User: The target is an integrase from Pseudomonadota, or possibly one domain of it, and the binder is a nanobody.

Target sequence: MIRFGPHIRLTRRETERFKLITDLEPVGIRTLADLDAYIAQCKAHYWGVSRDTQFLHWLIDREYQKCRSAA

Starting nanobody: EVQLVESGGGLVQPGRSLTLSCAASGFTVSLYAMGWYRQAPGKQRELVAAIFQEYPWYADSVKGRFTISRDNAKNSIYLQMNSLRPEDTALYYCAKFRGIHGYDDYGNFADYWGQGTQVTVSS

Here is the predicted structure of the unmutated complex.
Amino acid sequence: MIRFGPHIRLTRRETERFKLITDLEPVGIRTLADLDAYIAQCKAHYWGVSRDTQFLHWLIDREYQKCRSAA
Amino acid sequence: EVQLVESGGGLVQPGRSLTLSCAASGFTVSLYAMGWYRQAPGKQRELVAAIFQEYPWYADSVKGRFTISRDNAKNSIYLQMNSLRPEDTALYYCAKFRGIHGYDDYGNFADYWGQGTQVTVSS
């Protein structure tokens, strides 16, 4: 992700990967708080304890960490 | 048409190893999440390992014993199963995920899977 002081912007690749993983496009992501809210929204949308849900939540967390590291 | 063809199952003794293979056609495996499910007699089908790009994932019951991998040139995924136990006895399915989404615990996010390959671990 790209940083401008307190603000952020997801790259096109990062946006596409989140949409591919969650089927929920990240829109209006301008701060880390916006990104954290999007992550929480995805996990609330895909609630449950099945192994498939565990894998999905794990993938979301990996993408989030990758975005944070690329800054 | 999407096809998934599993192979490499068999009867083995506890503690031995097997490698399962899944040849895919009709789509590019590197663009999707792919997984291995298993179904033991009288039990529900369960995800045991999955891979999306650089991210392998394992259920706790197989972590450290099973390794999922992908060969993009052969459009295939593999499951290396080491230290096999009788509780690993099941029909193993290769699966393609549509987009890794769902609201609840219906068991699968997969939209395609093969006919399965039998793994039997018995002394």

Which part of the target is in question?

Reply: The site takes in helical residues between Arg17 and Thr22 and between Arg51 and Lys66, along with Asp23, His45 and the loop from Tyr46 to Ser50. Numbering runs sequentially along each chain, not by an antibody scheme. All structures and binding outcomes here are computed estimates, and none has been measured.

User: True or false: the Tyr55His/Ala59Leu mutant and the starting nanobody bind about equally.

Reply: False; the mutant is predicted to bind worse. Both changes lie in CDR2, the nanobody's second binding loop. Neither design can be placed reliably on the target, so contacts offer no explanation. The starting sequence stays.

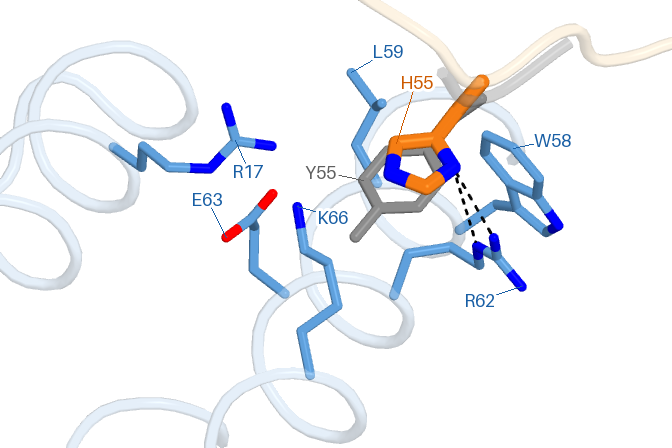
Tyr55His is shown with target Trp58, Arg62 and Lys66, with the old side chain gray, the new one orange and target residues blue. Each close-up shows one of several predicted models, with close polar atoms joined by dashes; the text follows the consensus of the predictions, so the two can differ.

User: Would Tyr103Arg hurt how the binder sticks?

Reply: No, it is expected to have no real effect. This CDR3 change trades an aromatic ring for a positive charge, but how the binder sits remains uncertain, and the change is not kept.

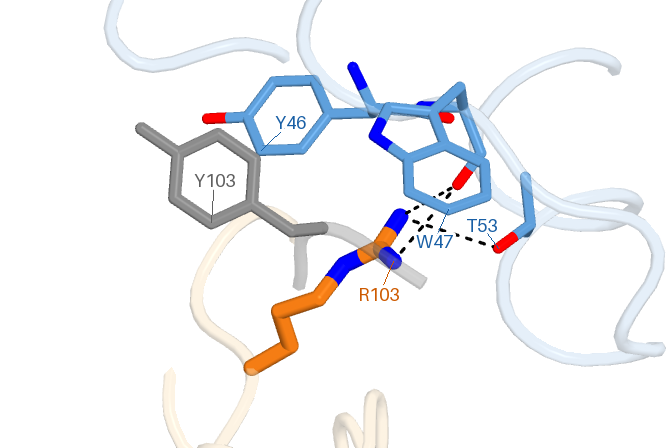
Tyr103Arg is shown with target Tyr46, Trp47 and Thr53, the old binder overlaid on the new pose.

User: Does Ile100Leu/Phe109Met/Ala110Pro reduce the binder's hold?

Reply: Yes, the predicted hold is weaker than the starting design's. These changes reshape two hydrophobic side chains in CDR3 and restrict its backbone with proline. Without a dependable complex the cause is unclear, and all three are dropped.

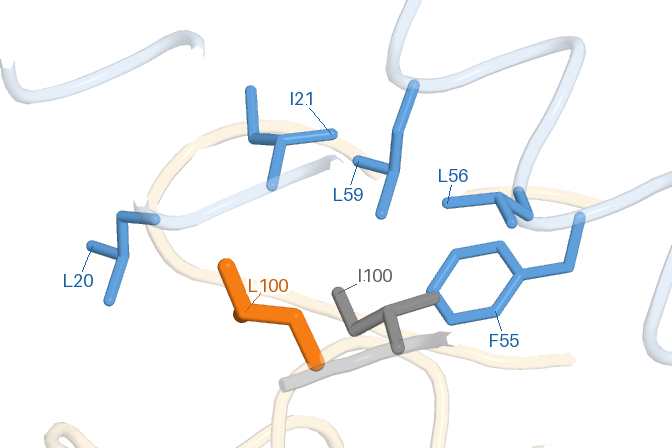
Ile100Leu appears with target Ile21, Phe55, Leu56 and Leu59.

User: Is Tyr55Val/Asn108Ser deleterious to binding?

Reply: Yes, it is computed to be deleterious, so the starting design stands. One side chain shrinks in CDR2 and another in CDR3, but there is no trustworthy arrangement from which to read their contacts.

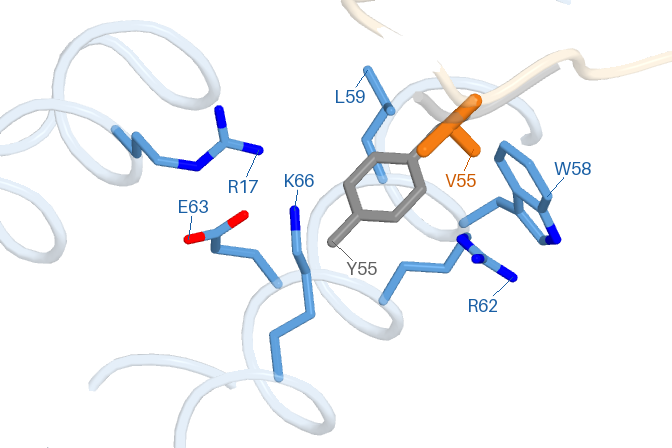
Tyr55Val appears with target Trp58, Arg62, Glu63 and Lys66.

User: True or false: Phe52Gly/Tyr55Asp/Ile100Leu binds about as well as the starting design.

Reply: False; predicted binding is worse, and the mutant is set aside. CDR2 loses two rings and gains a negative charge, while a CDR3 side chain changes its branching. The binder's placement is again unresolved.

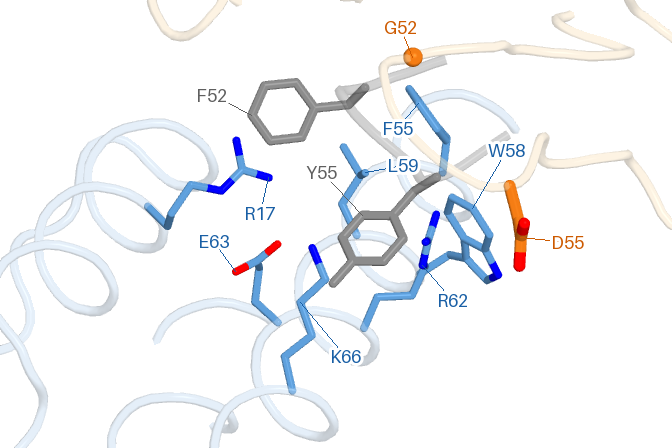
Tyr55Asp and Phe52Gly are shown with target Arg17, Leu59, Arg62 and Lys66.

User: Would Gln53Leu hurt binding?

Reply: No, the prediction is about the same. Making this polar CDR2 residue hydrophobic still yields no convincing complex, and the starting nanobody remains the best design so far.

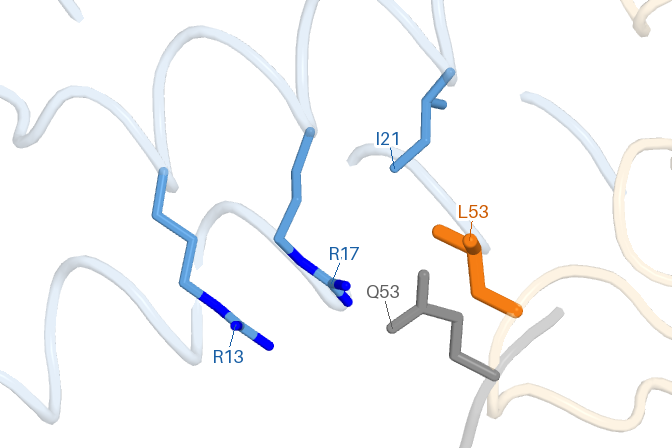
Gln53Leu is drawn with target Arg13, Arg17 and Ile21.

User: Does Phe97Trp/Tyr103Arg loosen the hold on the target?

Reply: No, the predicted hold becomes firmer, and the binder now has a credible placement. In CDR3, Trp97 rests against target Asp52 and Phe55, while Arg103 only grazes target Tyr46 and Trp47. Since Tyr103Arg alone is neutral, the larger ring at 97 probably supplies the gain, by itself or with the arginine. Both changes carry forward.

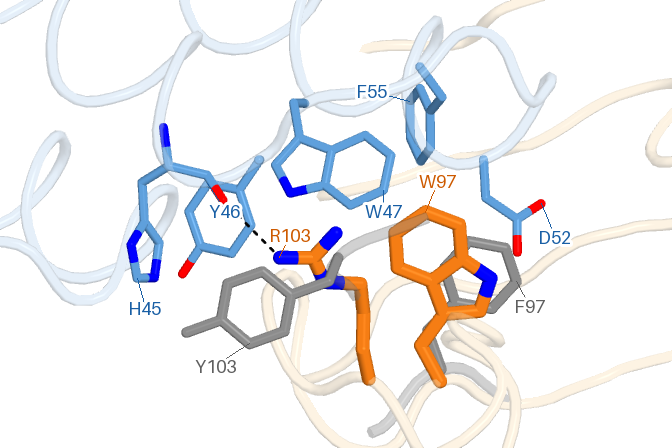
Phe97Trp/Tyr103Arg is shown with target Tyr46, Trp47, Asp52 and Phe55, the old binder overlaid on the new pose.

User: Is Phe52Leu/His101Phe deleterious?

Reply: Yes, it is predicted to bind worse than the best design so far and is dropped. Beforehand, binder Phe52 sits against target Leu20, Ile21 and Leu59, and His101 in CDR3 meets target Thr22, Asp23 and Tyr46. The mutant has no reliable placement. Leucine may cover the hydrophobic patch less well, or phenylalanine may suit histidine's partly polar surroundings poorly.

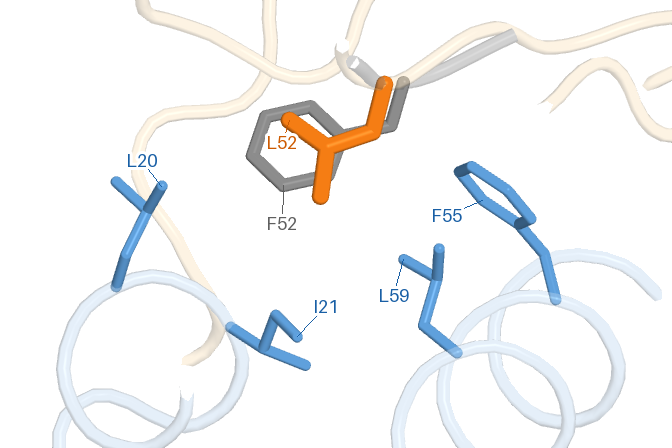
Phe52Leu appears with target Leu20, Ile21, Phe55 and Leu59.

User: True or false: Tyr55Lys/Ile100Leu and the best design so far bind about equally.

Reply: False; the mutant is computed to bind worse. Binder Tyr55 lies along target Trp58, Leu59, Arg62 and Lys66 and hydrogen-bonds to Glu63 and Lys66, while binder Ile100 contacts target Ile21 and Leu59. The new contacts are uncertain, but lysine could be repelled by target Arg62 and Lys66. Neither change is kept.

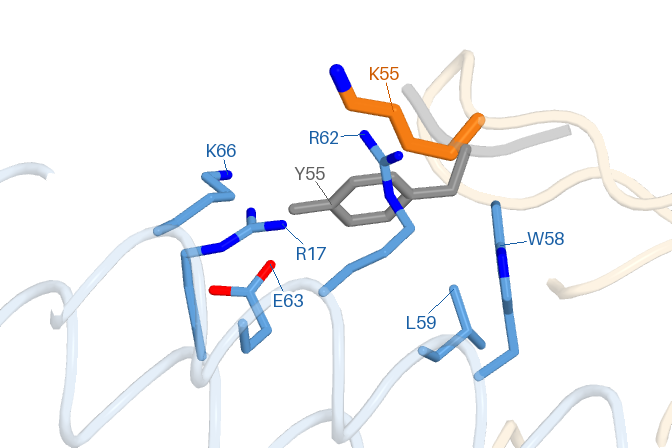
Tyr55Lys is drawn with target Trp58, Arg62, Glu63 and Lys66.

User: Would Ala33Met/Ile51Met hurt how the binder sticks?

Reply: No, no real effect is predicted. In CDR1, Ala33 just brushes target Phe55, whereas Met33 settles against target Ile21, Phe55 and Leu59. Position 51 in CDR2 hardly reaches target Phe55 with either side chain. The added hydrophobic contact brings no evident benefit, and the pair is left behind.

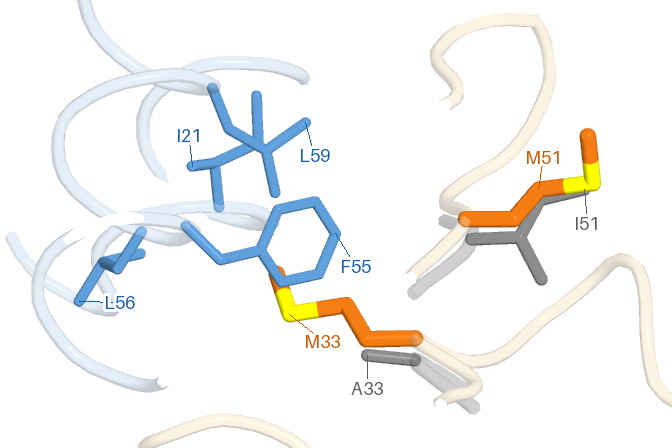
Ala33Met/Ile51Met appears with target Ile21, Phe55, Leu56 and Leu59.

User: Does Phe52Asp/Tyr55Asp/Tyr106Asp reduce the hold?

Reply: No, the modelled hold becomes firmer, and the binder shifts on the target. Binder Asp52 gives up target Leu20 and Ile21, keeps Leu59 and forms a salt bridge with Arg17, though it lies near the negatively charged Glu63. Binder Asp55 trades tyrosine's hydrogen bonds for salt bridges to target Arg62 and Lys66. In CDR3, where Tyr106 has no lasting contact, Asp106 hydrogen-bonds to the target backbone at Val49 and Ser50 and to the Ser50 and Thr53 side chains.

Matching the target's positive charges plausibly helps, although no single change can take the credit. Tyr55Asp also occurs in an earlier losing mutant, so context seems to matter. All three carry forward.

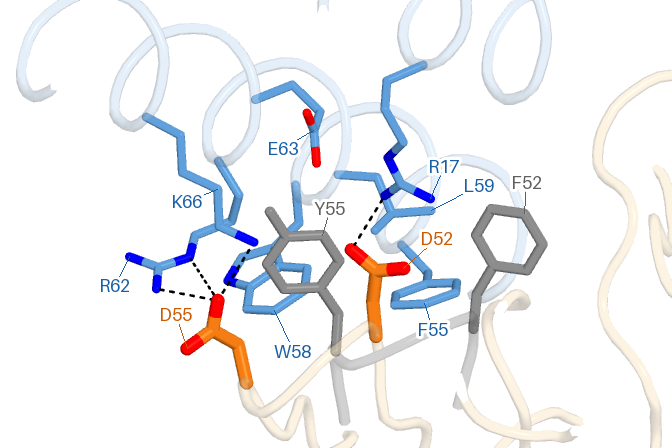
Tyr55Asp and Phe52Asp are shown with target Arg17, Arg62, Glu63 and Lys66.

User: Is Asp55Val/Trp57Tyr deleterious to binding?

Reply: Yes, the predicted loss is large, and the mutant is rejected. Valine cannot form binder Asp55's salt bridges, and tyrosine offers a smaller ring where Trp57, also in CDR2, leans on target Phe55 and Trp58. Either could matter, but the mutant cannot be positioned with confidence.

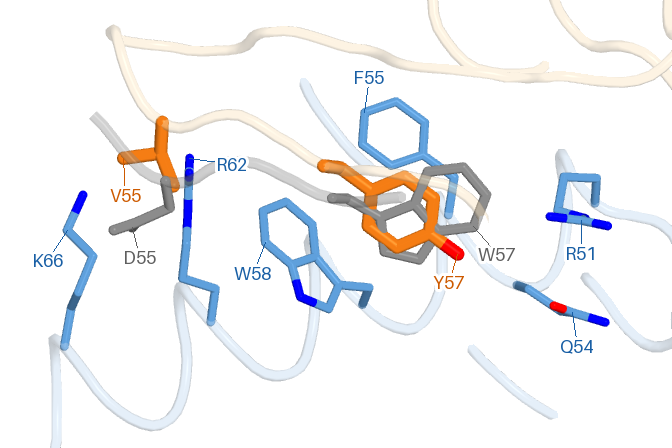
Asp55Val/Trp57Tyr appears with target Phe55, Trp58, Arg62 and Lys66.

User: True or false: Ile100Gly binds about as well as the best design so far.

Reply: False; it is predicted to bind far better, and it carries forward. Binder Ile100 presses against target Tyr46 and Leu56, whereas Gly100 makes a backbone-to-backbone hydrogen bond with target Ile21. Glycine's small size and flexibility probably let CDR3 approach closely enough for that bond. The gain comes even though binder Asp106 loses its hydrogen bond to target Thr53.

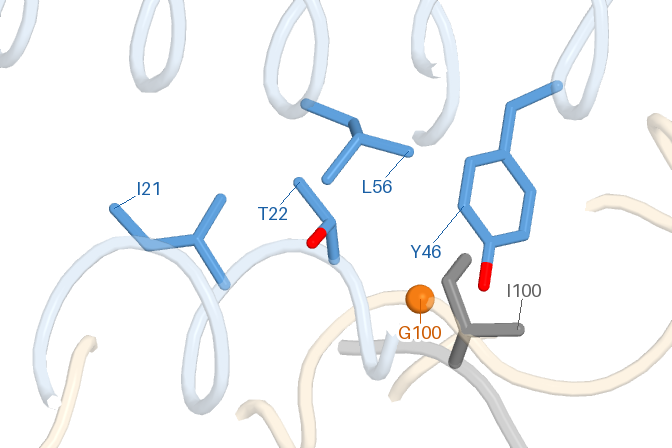
Ile100Gly is drawn with target Ile21, Thr22, Tyr46 and Leu56.

User: Would Trp97Phe/Arg103Tyr hurt binding?

Reply: Yes, it is predicted to hurt greatly, so neither reversal is kept. Binder Trp97 hydrogen-bonds to target Asp52 and nestles against Phe55, Leu56 and Leu59. Phenylalanine, smaller and lacking the ring NH, retains only target Phe55. Binder Tyr103 leaves target His45 for Tyr46 and gains hydrogen bonds to Thr53 and the Trp47 backbone. That makes losing tryptophan the likelier cause, though the changes come together.

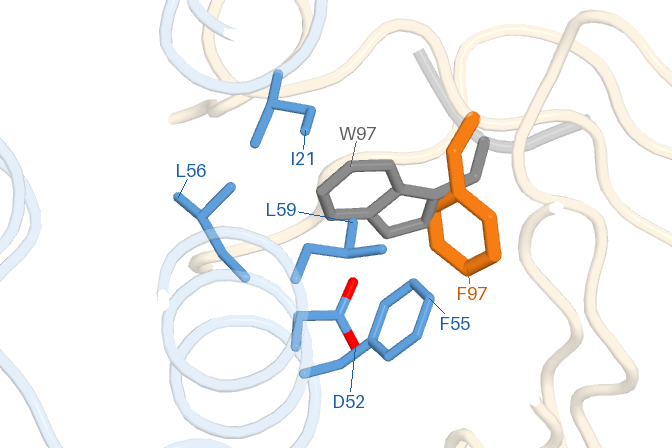
Trp97Phe appears with target Asp52, Phe55, Leu56 and Leu59.

User: Does Trp97Ala/Gly102Pro/Phe109Leu weaken the hold?

Reply: Yes, the computed hold is much weaker, and the mutant is discarded. Binder Ala97 makes no stable contact. Pro102, which has no backbone NH, loses glycine's hydrogen bond to target His45. Leu109 keeps a backbone bond to target Asp52 and meets Phe55, but gives up Tyr46 and Leu56. New contacts from binder Arg103 and Asp104 apparently cannot offset these CDR3 losses.

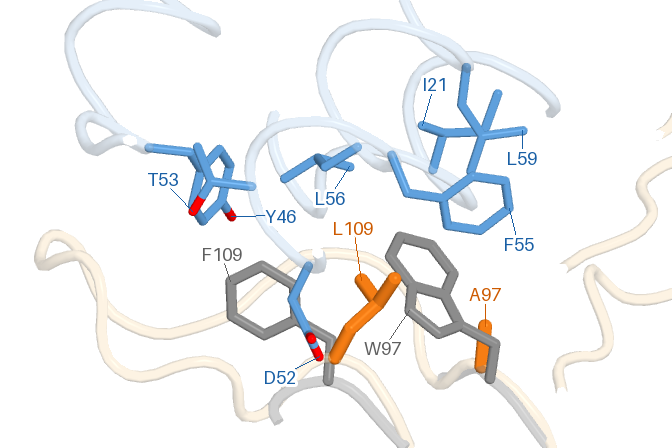
Phe109Leu and Trp97Ala are shown with target Tyr46, Asp52, Phe55 and Leu56.

User: Is Asp55Tyr/Arg103Tyr deleterious?

Reply: Yes, it is expected to bind worse and is not adopted. Binder Tyr55 still touches target Trp58 and Arg62, but the salt bridges to Arg62 and Lys66 are gone. Binder Tyr103 leaves target His45 with no steady replacement. This fits a preference for negative charge at 55 without isolating it.

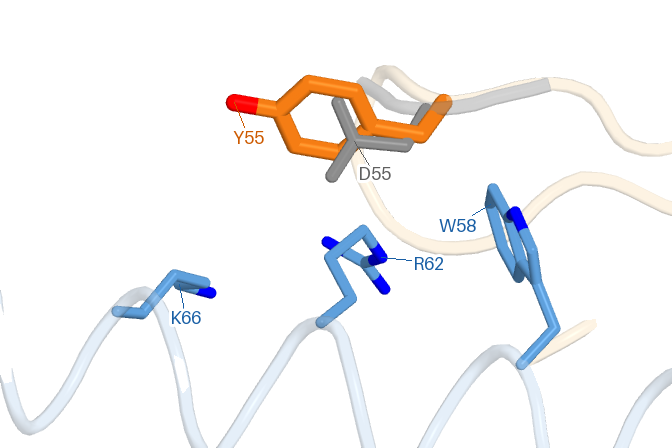
Asp55Tyr is drawn with target Trp58, Arg62 and Lys66.

User: True or false: Asp52Asn/Arg103Lys and the best design so far bind about equally.

Reply: False; predicted binding is far worse, and both changes are dropped. Binder Lys103 contacts target His45 just as arginine does. Binder Asn52 keeps target Leu59 but loses the salt bridge to Arg17, while binder Gln53 and Glu54 rearrange their polar contacts. Because asparagine closely resembles aspartate in shape, the missing charge is the likeliest explanation, though lysine may contribute.

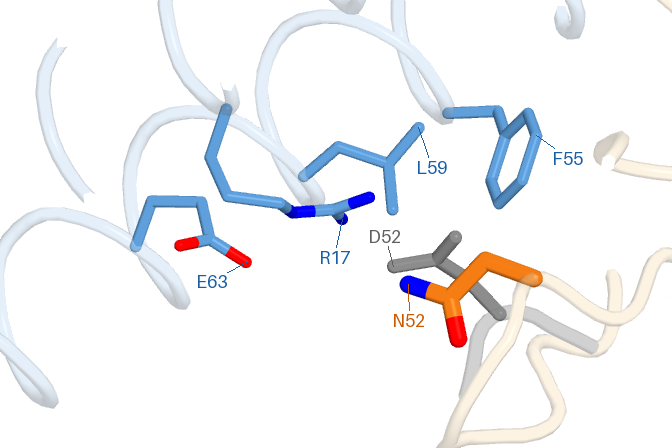
Asp52Asn appears with target Arg17, Phe55, Leu59 and Glu63.

User: Would Gly99Met/His101Met/Asp104Val hurt how the binder sticks?

Reply: Yes, it is predicted to hurt, so the best design so far stays. Binder Met99 gains closer contact with target Leu20, but Met101 loses a backbone hydrogen bond to target Tyr46, and Val104 loses aspartate's faint contacts. Binder Gly100 switches its bond from target Ile21 to Leu20, and binder Trp97 loses its bond to target Asp52. Together, the hydrophobic replacements seem to disturb the fit of CDR3.

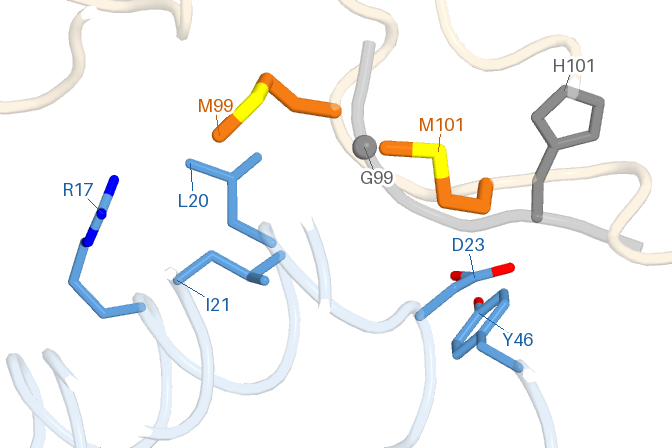
Gly99Met and His101Met are shown with target Leu20, Ile21, Asp23 and Tyr46.

User: Does Ala33Phe/Asp105Trp reduce the hold?

Reply: No, the predicted hold is essentially unaffected. Binder Phe33 reaches target Leu20, Ile21 and Leu59 in place of Phe55. In CDR3, Trp105 keeps aspartate's contact with target Trp47 and adds a backbone bond to Gly48. Losses elsewhere, including binder Gln53's bond to target Lys66, may cancel the gains. The changes are not kept.

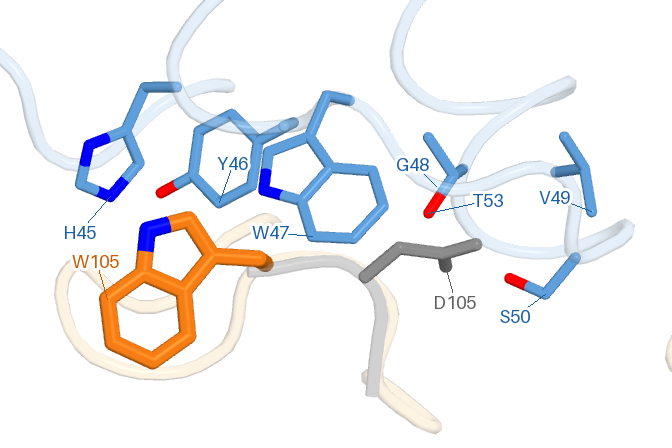
Asp105Trp is drawn with target Tyr46, Trp47, Gly48 and Ser50.

User: Which design is best overall?

Reply: It is the one carrying Phe52Asp/Tyr55Asp/Phe97Trp/Ile100Gly/Tyr103Arg/Tyr106Asp. It is predicted to bind far better than the start, with moderate confidence in its modelled interface.

Final sequence: EVQLVESGGGLVQPGRSLTLSCAASGFTVSLYAMGWYRQAPGKQRELVAAIDQEDPWYADSVKGRFTISRDNAKNSIYLQMNSLRPEDTALYYCAKWRGGHGRDDDGNFADYWGQGTQVTVSS

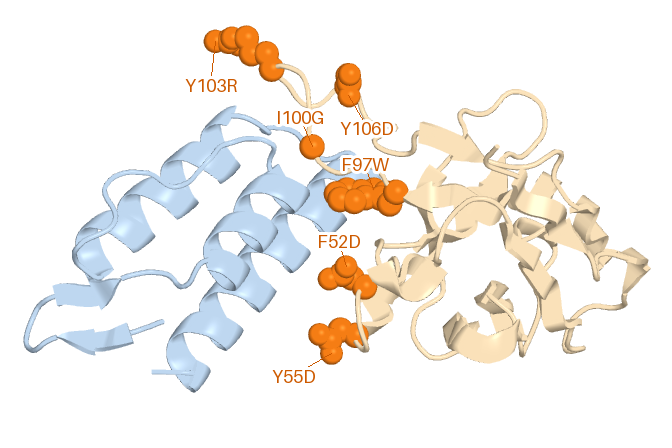
The whole final complex is shown with the target pale blue, the binder pale orange and side chains that differ from the start as orange spheres.

User: What does this target want from a binder?

Reply: The predictions favor an aromatic core with matched charges around it. Tryptophan at binder 97 covers target Phe55, Leu56 and Leu59 while hydrogen-bonding to Asp52, and binder Trp57 and Phe109 extend that core. Aspartates at binder 52 and 55 pair with target Arg17 and with Arg62 and Lys66, respectively. Glycine at binder 100, the one gain traced to a lone change, appears to help the CDR3 backbone bond to the target. The binder's framework adds Tyr37 against target Asp52 and Glu46 against target Arg51, though no mutant tests them.

The predictions argue against shrinking the core aromatics, neutralizing the aspartates at 52 and 55, or putting proline or bulky hydrophobic residues into binder 99 to 102, with the caution that most of this evidence comes from combined changes. Larger side chains at binder 33 and 105 seem tolerated, but bring no predicted gain.